Designing an antibody against the sheet face of ribosomal protein bS6

An exposed beta sheet poses an awkward chemical problem for an antibody: nonpolar and charged side chains stand side by side, and covering one kind often means stripping water from the other. The target here is the small ribosomal subunit protein bS6 from Bacillota, and the site spans several of its strands and the neighbouring loops. All the structures and outcomes described below come from computation, so they are plausible predictions that have not been checked by experiment.

The target sequence is: MRPYELMYIVRPDIEEEKLTQVIEKFSNLIVKEGGEVTKTDKWGKRKLAYVINDKWSEGFYTLVHFNGQPEVVNELDRVMKLTEDVVRHMITRIEE

The starting antibody, an Fv with heavy and light variable domains, is: VH: QVQLVQSGAEVKKPGASVKVSCKAFGYNSLIIGIHWVRQAPGQGLEWVGWILPFTGLTNYAQKFQGRVTMTRDTSISTAYMELSRLRSDDTAVYYCARMNLAKKYFSIWGQGTMVTVSS VL: DIQMTQSPSSVSASVGDRVTIACRASESIGNNLNWYQQRPGKAPQLLIYAASNLRSGVPSRFSGSGSGTDFTLTINSLQPEDFATYYCQQTDKFTSTFGGGTKLEIK

Predicted structure:
């Protein structure tokens, strides 16, 4: 298993309960695919330097650190692209 | 392995501006967070600020508010720091550094860029 | 901005000595405190992260302790390669500030 860093942004007009569900969805997905979540850090609502999808100038930032195989990363990336509430995401492998 | 390569040394006159680049190379060249730190000759380390290249979010040390602008071009994996209205006490080596966000330390440093401000 | 006060600013010591360097934060930073070593003309190198964790490859004669506002770096049995400048760094969330540095010189 290798360490990864996921940052994703959720649309700013989401309800707090729905935001919690989105965060739990991705943590559960990582575990379902055989990964391990080592940290979840909620940064709250922050500005973006530019408008994303011609709509959003801010959003809820969530940082997730997890361990997994490349298959976890591929499935996470795929599901995040299909999740409308997720405005943007990036998964980076951590080198140590 | 990730490497940060900075632009070359600059000589500027007081009142001018300087823009230093920091390009990420290697296996995982996408960089979530880049910090800028400077060190005047014979002096200590001074944090200037950071940029999150992923979204362009910035945070600057109070001392530099209004004089520093941090930007990026994600298409070439490059971060920039521009410092305006230069004074002689801005003479320093300017470093970019990648933070390990989980463990919160600077894991990778650029080689440094010497900026000299002299009349 | 969180202020980091580092003391002493310099220390003279001999090979084999024990040296202790202190760092104080202006507000609690938990364990978000790192120690760096810097040799002349080089970028700083991480020694200790999260107050007390040695980076892989760092000799065990280095140790860190503390939490909240008061932190120490201890170097047991100084070696010739340890004569350098040492910096503490806070990394609590969205800022990062350094202590003023401690220059460790050969006596």
């Amino acid at each position: 298993m290798r360490p990864y860093e996921l940052m994703y942004i959720v649309r700013p007009d989401i309800e707090e309960e729905k935001l919690t569900q989105v965060i739990e969805k991705f943590s559960n997905l990582i575990v379902k695919e055989g990964g391990e979540v080592t940290k979840t850090d909620k940064w709250g609502k922050r500005k973006l330097a530019y408008v994303i999808n011609d709509k959003w100038s801010e959003g809820f930032y969530t940082l997730v650190h997890f361990n997994g195989q490349p298959e976890v990363v591929n499935e996470l990336d795929r599901v995040m692209k299909l999740t409308e509430d997720v405005v943007r995401h990036m998964i980076t492998r951590i080198e140590e | 392995q990730v490497q940060l390569v900075q632009s070359g040394a600059e000589v500027k006159k007081p009142g001018a501006s300087v823009k230093v680049s920091c390009k990420a190379f290697g296996y995982n060249s996408l960089i979530i967070g880049i910090h800028w730190v400077r060190q005047a000759p014979g002096q200590g380390l001074e944090w200037v600020g950071w940029i999150l290249p992923f979204t362009g979010l910035t945070n600057y040390a109070q001392k530099f508010q209004g004089r520093v602008t941090m930007t990026r071009d994600t298409s070439i994996s490059t971060a920039y720091m521009e410092l305006s209205r230069l004074r002689s006490d801005d003479t320093a080596v300017y470093y970019c550094a990648r933070m390990n966000l989980a463990k919160k330390y600077f894991s990778i440093w650029g080689q440094g860029t010497m900026v000299t401000v002299s009349s | 901005d969180i202020q980091m006060t580092q003391s002493p600013s310099s220390v003279s010591a001999s090979v084999g000595d024990r040296v202790t360097i202190a760092c104080r934060a202006s507000e609690s930073i938990g364990n978000n405190l790192n120690w760096y070593q810097q040799r002349p003309g080089k970028a700083p190198q991480l020694l200790i992260y999260a107050a007390s964790n040695l980076r892989s490859g760092v000799p065990s004669r280095f140790s860190g302790s503390g939490s909240g506002t008061d932190f120490t770096l201890t170097i047991n049995s100084l070696q010739p390669e340890d004569f350098a400048t040492y910096y503490c760094q806070q990394t609590d969330k969205f800022t990062s500030t350094f202590g003023g540095g401690t220059k460790l010189e050969i006596k």

Residues are numbered sequentially along each chain, not by an antibody scheme. Antibody residues are always marked heavy or light, and all others belong to the target. Each design is made from the working design, the best so far, and compared with it.

At the start, heavy Phe54 in CDR-H2 lies against target Met7, Ile9, Arg88, His89 and Met90, while heavy Leu52, heavy Thr55 and heavy Leu57 gather around Tyr61. CDR-H1 reaches Thr92 and Arg93, and CDR-H3 meets Glu5, Leu63 and His65. Light Phe94 in CDR-L3 rests on Trp43 and Arg46.

The first design changes heavy Phe54 to Leu, and the modelled interaction gets weaker. Leucine still touches Met7, Arg88, His89 and Met90, but it loses Ile9 and the backbone hydrogen bond to Arg88. Heavy Leu52 also leaves Met7. The smaller side chain probably covers this largely nonpolar patch less fully than a ring does, and phenylalanine stays.

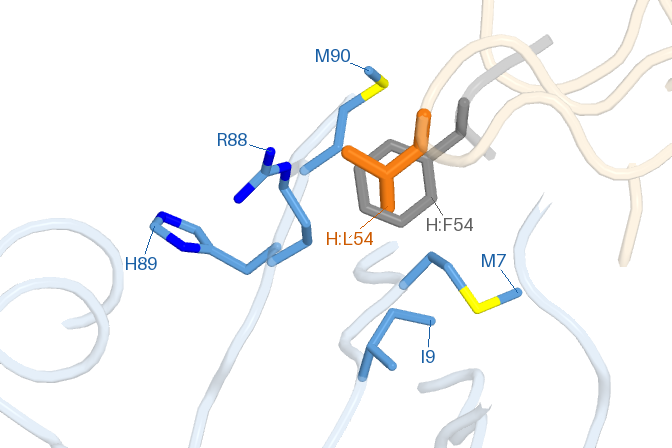
Heavy Phe54 to Leu, with the old side chain in gray, the new one in orange, and target Met7, Ile9, Arg88, His89 and Met90 in blue. Throughout, dashed lines are the polar contacts of just the one model drawn; the discussion ignores those that don't recur across predictions.

Changing light Phe94 to Ser makes the modelled interaction much weaker. The phenylalanine lies against Trp43 and Arg46, whose flat indole and guanidinium groups are good partners for an aromatic ring. Serine offers little comparable surface, which may explain the loss, but this variant cannot be placed reliably on the target, so its contacts are unknown. The edit is dropped.

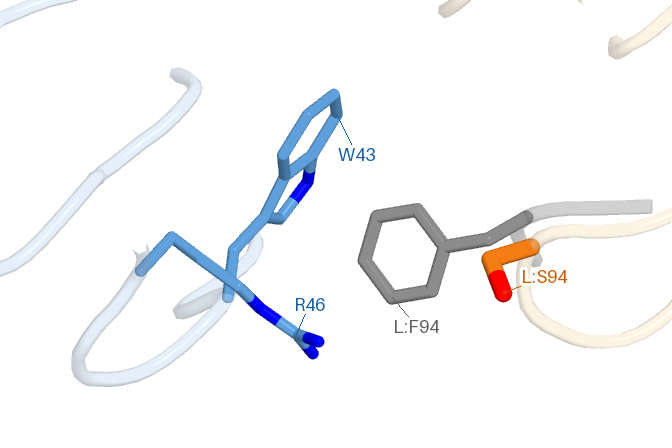
Light Phe94 to Ser beside target Trp43 and Arg46, with the variant laid onto the earlier design's pose.

With heavy Phe54 to Trp, the modelled interaction gets stronger. Tryptophan touches the same five target residues as phenylalanine, though without the backbone hydrogen bond to Arg88. Nearby, heavy Ile31 gains contact with Glu5 and Met7, while heavy Asn28 leaves Thr92 and heavy Leu52 leaves Met7. Heavy Arg72 is no longer close to the like charge of Arg88, but that also happens with leucine, so fuller coverage by the larger ring is the likelier explanation. This becomes the working design.

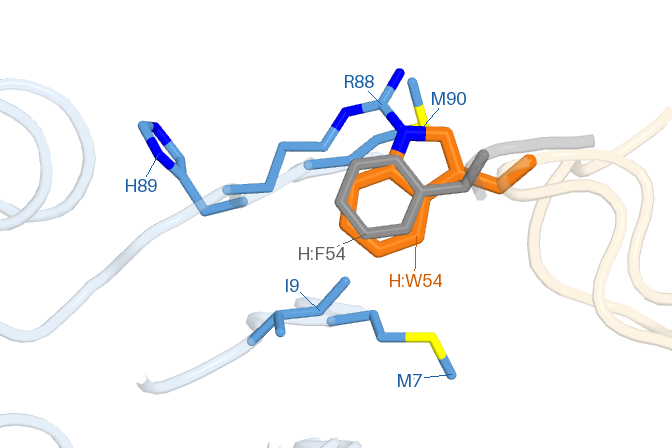
Heavy Phe54 to Trp among target Met7, Ile9, Arg88, His89 and Met90.

The next design combines heavy Ser29 to Gly, heavy Ile31 to Leu and heavy Ala102 to Ser, and the modelled interaction weakens. In CDR-H1, the glycine gives up a hydrogen bond to Glu5, and the leucine fails to keep isoleucine's contacts with Glu5 and Met7. In CDR-H3, where alanine only grazes Lys39, the new serine hydrogen bonds to Glu5 through both backbone and side chain and touches His65. The CDR-H1 losses may outweigh these gains, but no single edit can be blamed, and none is kept.

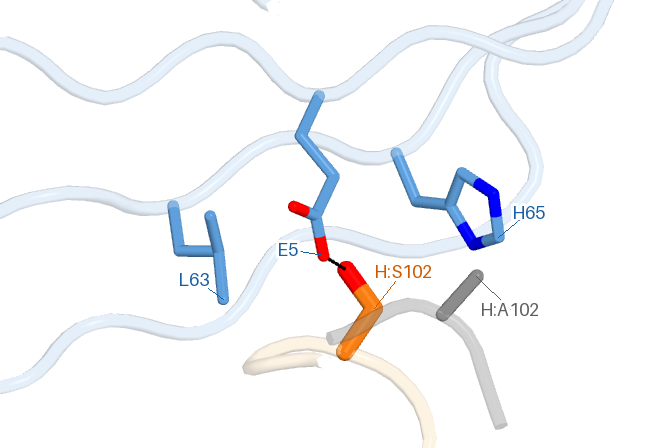
Heavy Ala102 to Ser near target Glu5, Leu63 and His65, with the old binder laid onto the new pose.

Made alone, heavy Ile31 to Leu leaves the modelled interaction about the same. The side chain keeps Met7 and trades Glu5 for Met90, apparently an even exchange. This suggests that the preceding loss involves the other two edits or their combination with this one. The working design keeps isoleucine.

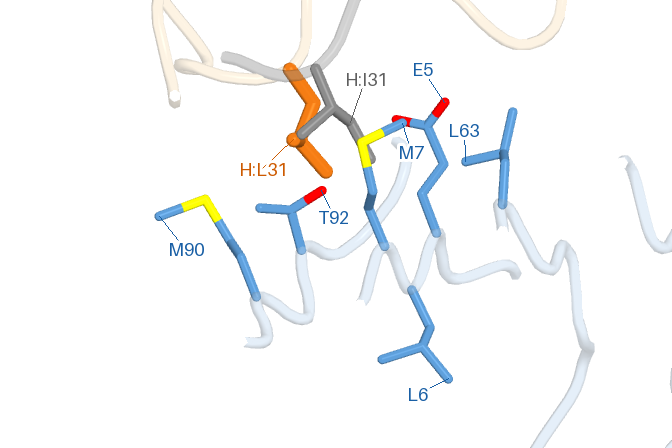
Heavy Ile31 to Leu with nearby target residues, including Glu5, Met7, Met90 and Thr92.

Heavy Lys103 to Leu, in CDR-H3, weakens the modelled interaction sharply. The lysine has no lasting contact with the target, whereas leucine touches His65 and its loop neighbours gain backbone hydrogen bonds to Glu5. Heavy Ile31, however, loses Glu5 and Met7. These contacts do not readily explain so large a loss, although removing a charge may change how the loop sits. Lysine is retained.

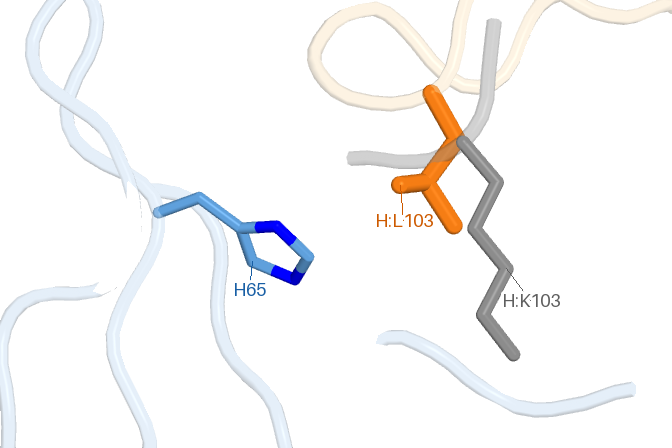
Heavy Lys103 to Leu beside target His65, with the old binder laid onto the new pose.

Together, heavy Ser29 to Gly, heavy Trp54 to Met and light Phe94 to Glu give a weaker modelled interaction. Methionine reaches the same five residues as tryptophan, and glutamate replaces the ring's packing against Trp43 and Arg46 with a salt bridge to Arg46. The hydrogen bond from heavy Ser29 to Glu5 disappears, as do the contacts of heavy Ile31, while heavy Ile32 picks up Met90 and Thr92. Losing two aromatic surfaces is a plausible cost, but the effects cannot be separated. All three edits are set aside.

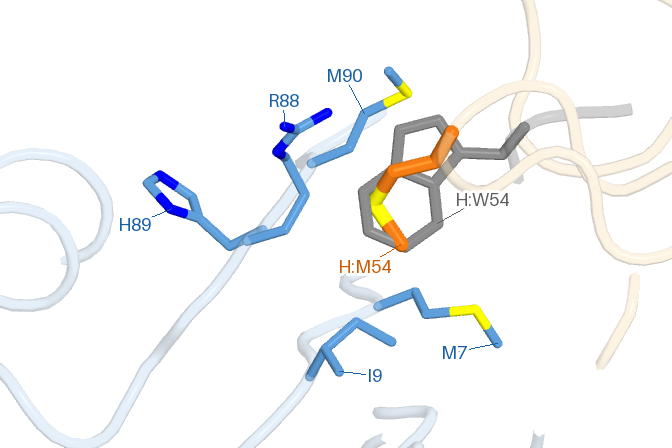
Heavy Trp54 to Met against target Met7, Ile9, Arg88, His89 and Met90.

Another design joins heavy Leu30 to Gln, heavy Trp54 to Met and light Lys93 to Trp, and its modelled interaction is also weaker. Glutamine keeps leucine's contact with Met90, and methionine again spans the patch, now with a backbone hydrogen bond to Arg88. Light Lys93 gives up a salt bridge to Asp41 and a hydrogen bond to the Lys42 backbone, and its replacement lies against Asp41, Trp43 and Leu63. Both methionine designs lose the heavy Ile31 contacts, which casts suspicion on their shared edit without isolating it. The working design is unchanged.

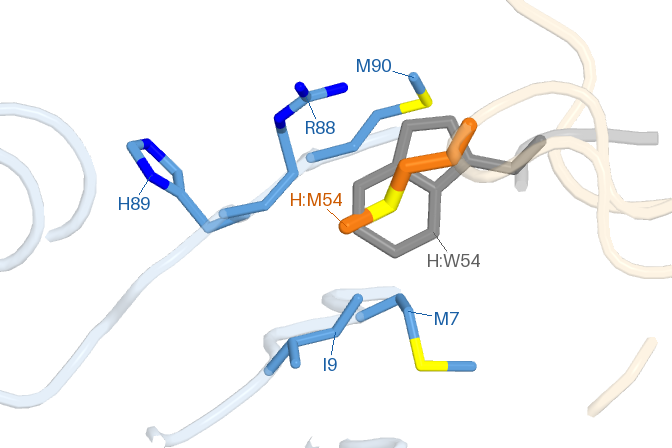
Heavy Trp54 to Met in this combination, with target Met7, Ile9, Arg88, His89 and Met90.

When heavy Gly33 to Leu, heavy Asn100 to Ile and heavy Tyr105 to Arg are made together, the modelled interaction gets stronger. None of the old residues contacts the target steadily, and of the new ones only the isoleucine even brushes it, at Glu5, Glu95 and Glu96. The gains appear elsewhere in CDR-H3: heavy Leu101 meets Leu63, and heavy Ala102 touches Ile94 and forms a backbone hydrogen bond to Glu5. Heavy Trp50 loses contact with Trp43. The edits may act indirectly by reshaping the loops, though their separate contributions are unknown. All three enter the working design.

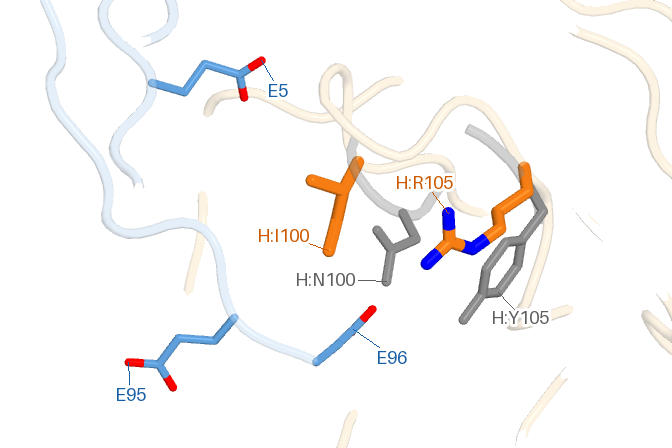
Heavy Asn100 to Ile and heavy Tyr105 to Arg with target Glu5, Glu95 and Glu96, the old binder laid onto the new pose.

On this background, heavy Ile31 to Leu strengthens the modelled interaction. Both side chains now touch Glu5, Met7, Met90 and Thr92, and the one new contact is a salt bridge from heavy Lys103 to Glu96. The same edit made no clear difference earlier, when this position touched less of the sheet, so leucine's different branching may help only in its new surroundings. The edit is carried forward.

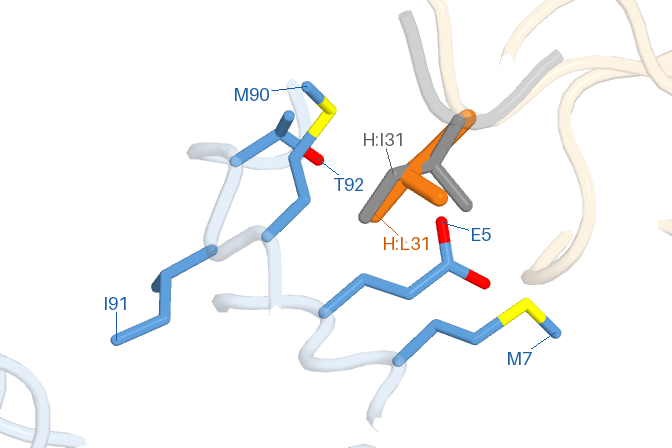
Heavy Ile31 to Leu among target Glu5, Met7, Met90, Ile91 and Thr92.

Heavy Ala102 to Ser, now on its own, makes no appreciable difference to the modelled interaction. The backbone hydrogen bond to Glu5 and the contact with His65 persist, while packing shifts from Ile94 to Glu5. The hydroxyl seems to bring no net benefit, and alanine stays.

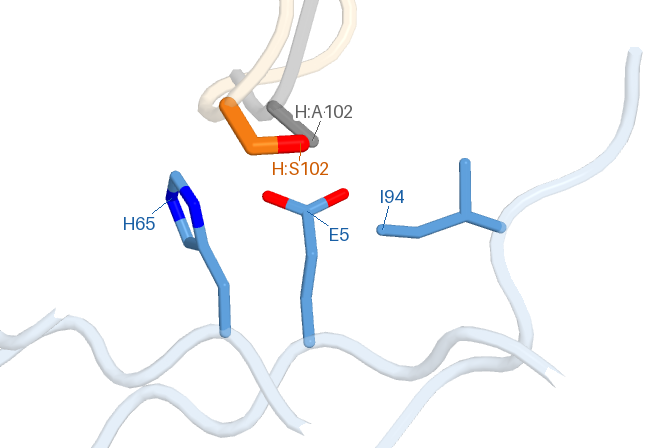
Heavy Ala102 to Ser beside target Glu5, His65 and Ile94.

After light Asn32 to Tyr, in CDR-L1, the modelled interaction is essentially unchanged. Asparagine makes no steady contact, and the larger tyrosine only skims Lys39, probably too glancing a touch to matter. The edit is not kept.

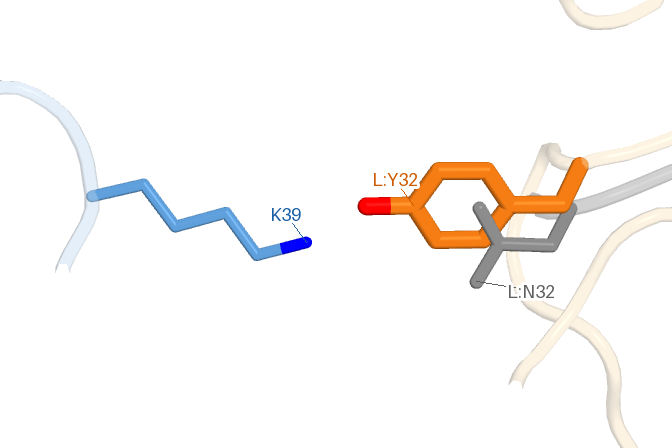
Light Asn32 to Tyr near target Lys39.

Changing heavy Trp54 to Gln leaves the modelled interaction far weaker. Glutamine makes backbone hydrogen bonds with Tyr50 and Arg88, but of tryptophan's packing partners it keeps only Met90. Heavy Thr55 loses its backbone pairing with Ala49, heavy Leu30 leaves Met90, and heavy Leu31 leaves Thr92. The new polar bonds apparently cannot replace a ring covering nonpolar surface, so tryptophan remains.

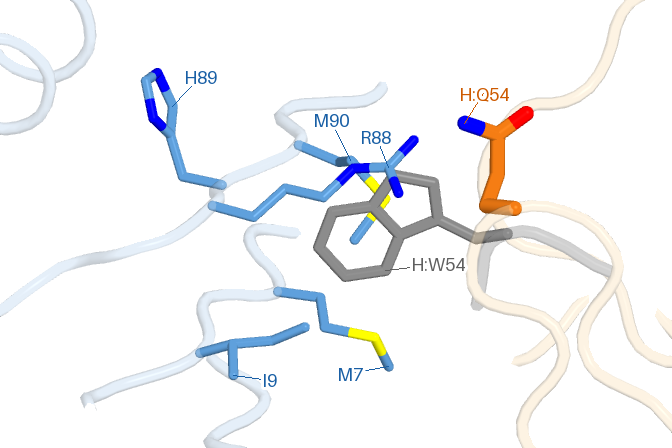
Heavy Trp54 to Gln with target Met7, Ile9, Arg88, His89 and Met90.

Heavy Trp54 to Ser likewise weakens the modelled interaction greatly. Serine makes only a backbone hydrogen bond to Arg88, and the pairing of heavy Thr55 with Ala49 is again lost. Heavy Leu52 gains Met7 and heavy Thr55 gains Met90, but these neighbours seem unable to make up for the missing indole. This edit is also dropped.

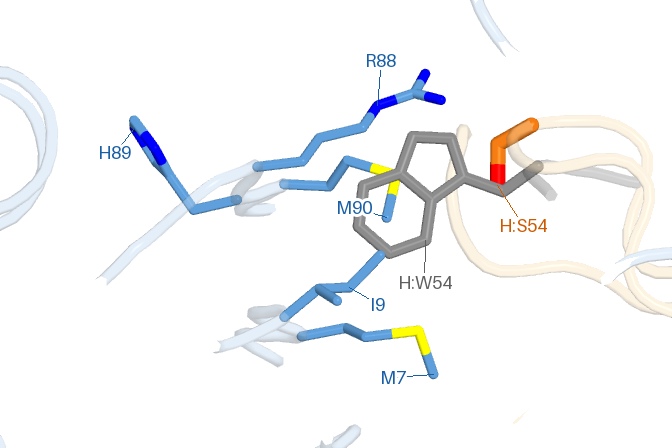
Heavy Trp54 to Ser with target Met7, Ile9, Arg88, His89 and Met90.

With heavy Leu57 to Trp, further along CDR-H2, the modelled interaction gets much weaker. Leucine sits among Trp43, Arg46, Lys47 and Tyr61, and tryptophan keeps all but Lys47. The salt bridge from heavy Lys103 to Glu96 goes, while one forms from heavy Arg98 to Glu95. These modest changes do not fully account for the result, and the bulky ring may simply fit poorly here. Leucine is retained.

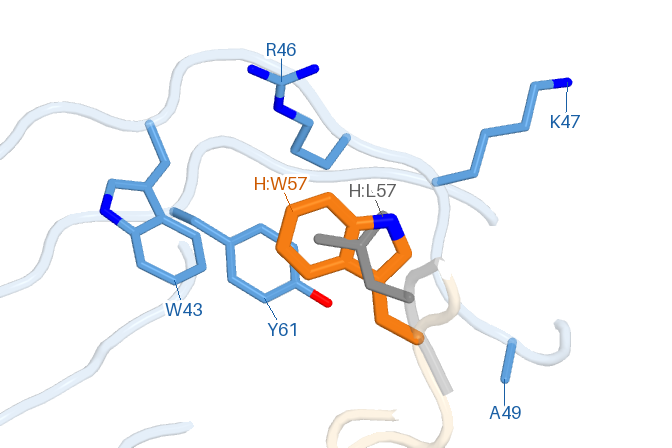
Heavy Leu57 to Trp among target Trp43, Arg46, Lys47, Ala49 and Tyr61.

Light Phe94 to Trp holds the modelled interaction about level. Tryptophan stays on Trp43, exchanges Arg46 for Leu63 and adds a hydrogen bond to Asp41. Heavy Trp50 also regains Trp43, and heavy Arg98 and heavy Ile100 engage Glu95, yet the extra contacts bring no clear gain. Either aromatic ring appears to serve, and the working design keeps phenylalanine.

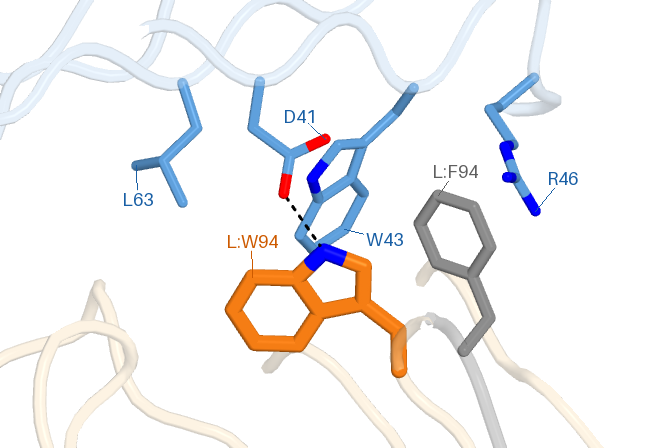
Light Phe94 to Trp beside target Asp41, Trp43, Arg46 and Leu63.

The best design overall carries heavy Ile31 to Leu, heavy Gly33 to Leu, heavy Phe54 to Trp, heavy Asn100 to Ile and heavy Tyr105 to Arg, with the light chain unchanged. Its modelled interaction is much stronger than that of the starting antibody, and its interface is predicted with confidence.

Its sequence is: VH: QVQLVQSGAEVKKPGASVKVSCKAFGYNSLLILIHWVRQAPGQGLEWVGWILPWTGLTNYAQKFQGRVTMTRDTSISTAYMELSRLRSDDTAVYYCARMILAKKRFSIWGQGTMVTVSS VL: DIQMTQSPSSVSASVGDRVTIACRASESIGNNLNWYQQRPGKAPQLLIYAASNLRSGVPSRFSGSGSGTDFTLTINSLQPEDFATYYCQQTDKFTSTFGGGTKLEIK

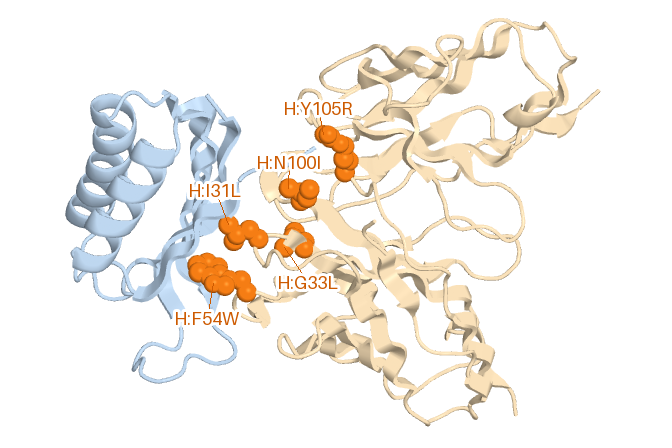
The whole final complex, with the target in pale blue, the binder in pale orange, and side chains that differ from the start as orange spheres.

The predictions favor a binder that covers this sheet with well-fitted nonpolar side chains. Heavy position 54 calls for a large aromatic over Met7, Ile9, Arg88, His89 and Met90, with tryptophan the best of those tried. Light position 94 suits a second ring, phenylalanine or tryptophan, against Trp43. Leucines supply much of the remaining cover: heavy Leu30 and heavy Leu31 at Met90, heavy Leu52 and heavy Leu57 at Tyr61, and heavy Leu101 at Trp43 and Leu63. Around them, the favored design has heavy Thr55 hydrogen bonding to Ala49 and Tyr61, a small residue at heavy position 102 offering its backbone to Glu5, and heavy Lys103 pairing with Glu96.

The predictions argue against small or polar side chains at either aromatic position, tryptophan at heavy position 57, and leucine in place of heavy Lys103. They also suggest that added contacts alone are a poor guide, that residues with little direct contact can help as a group, and that a neutral edit deserves another try once the loops around it have changed.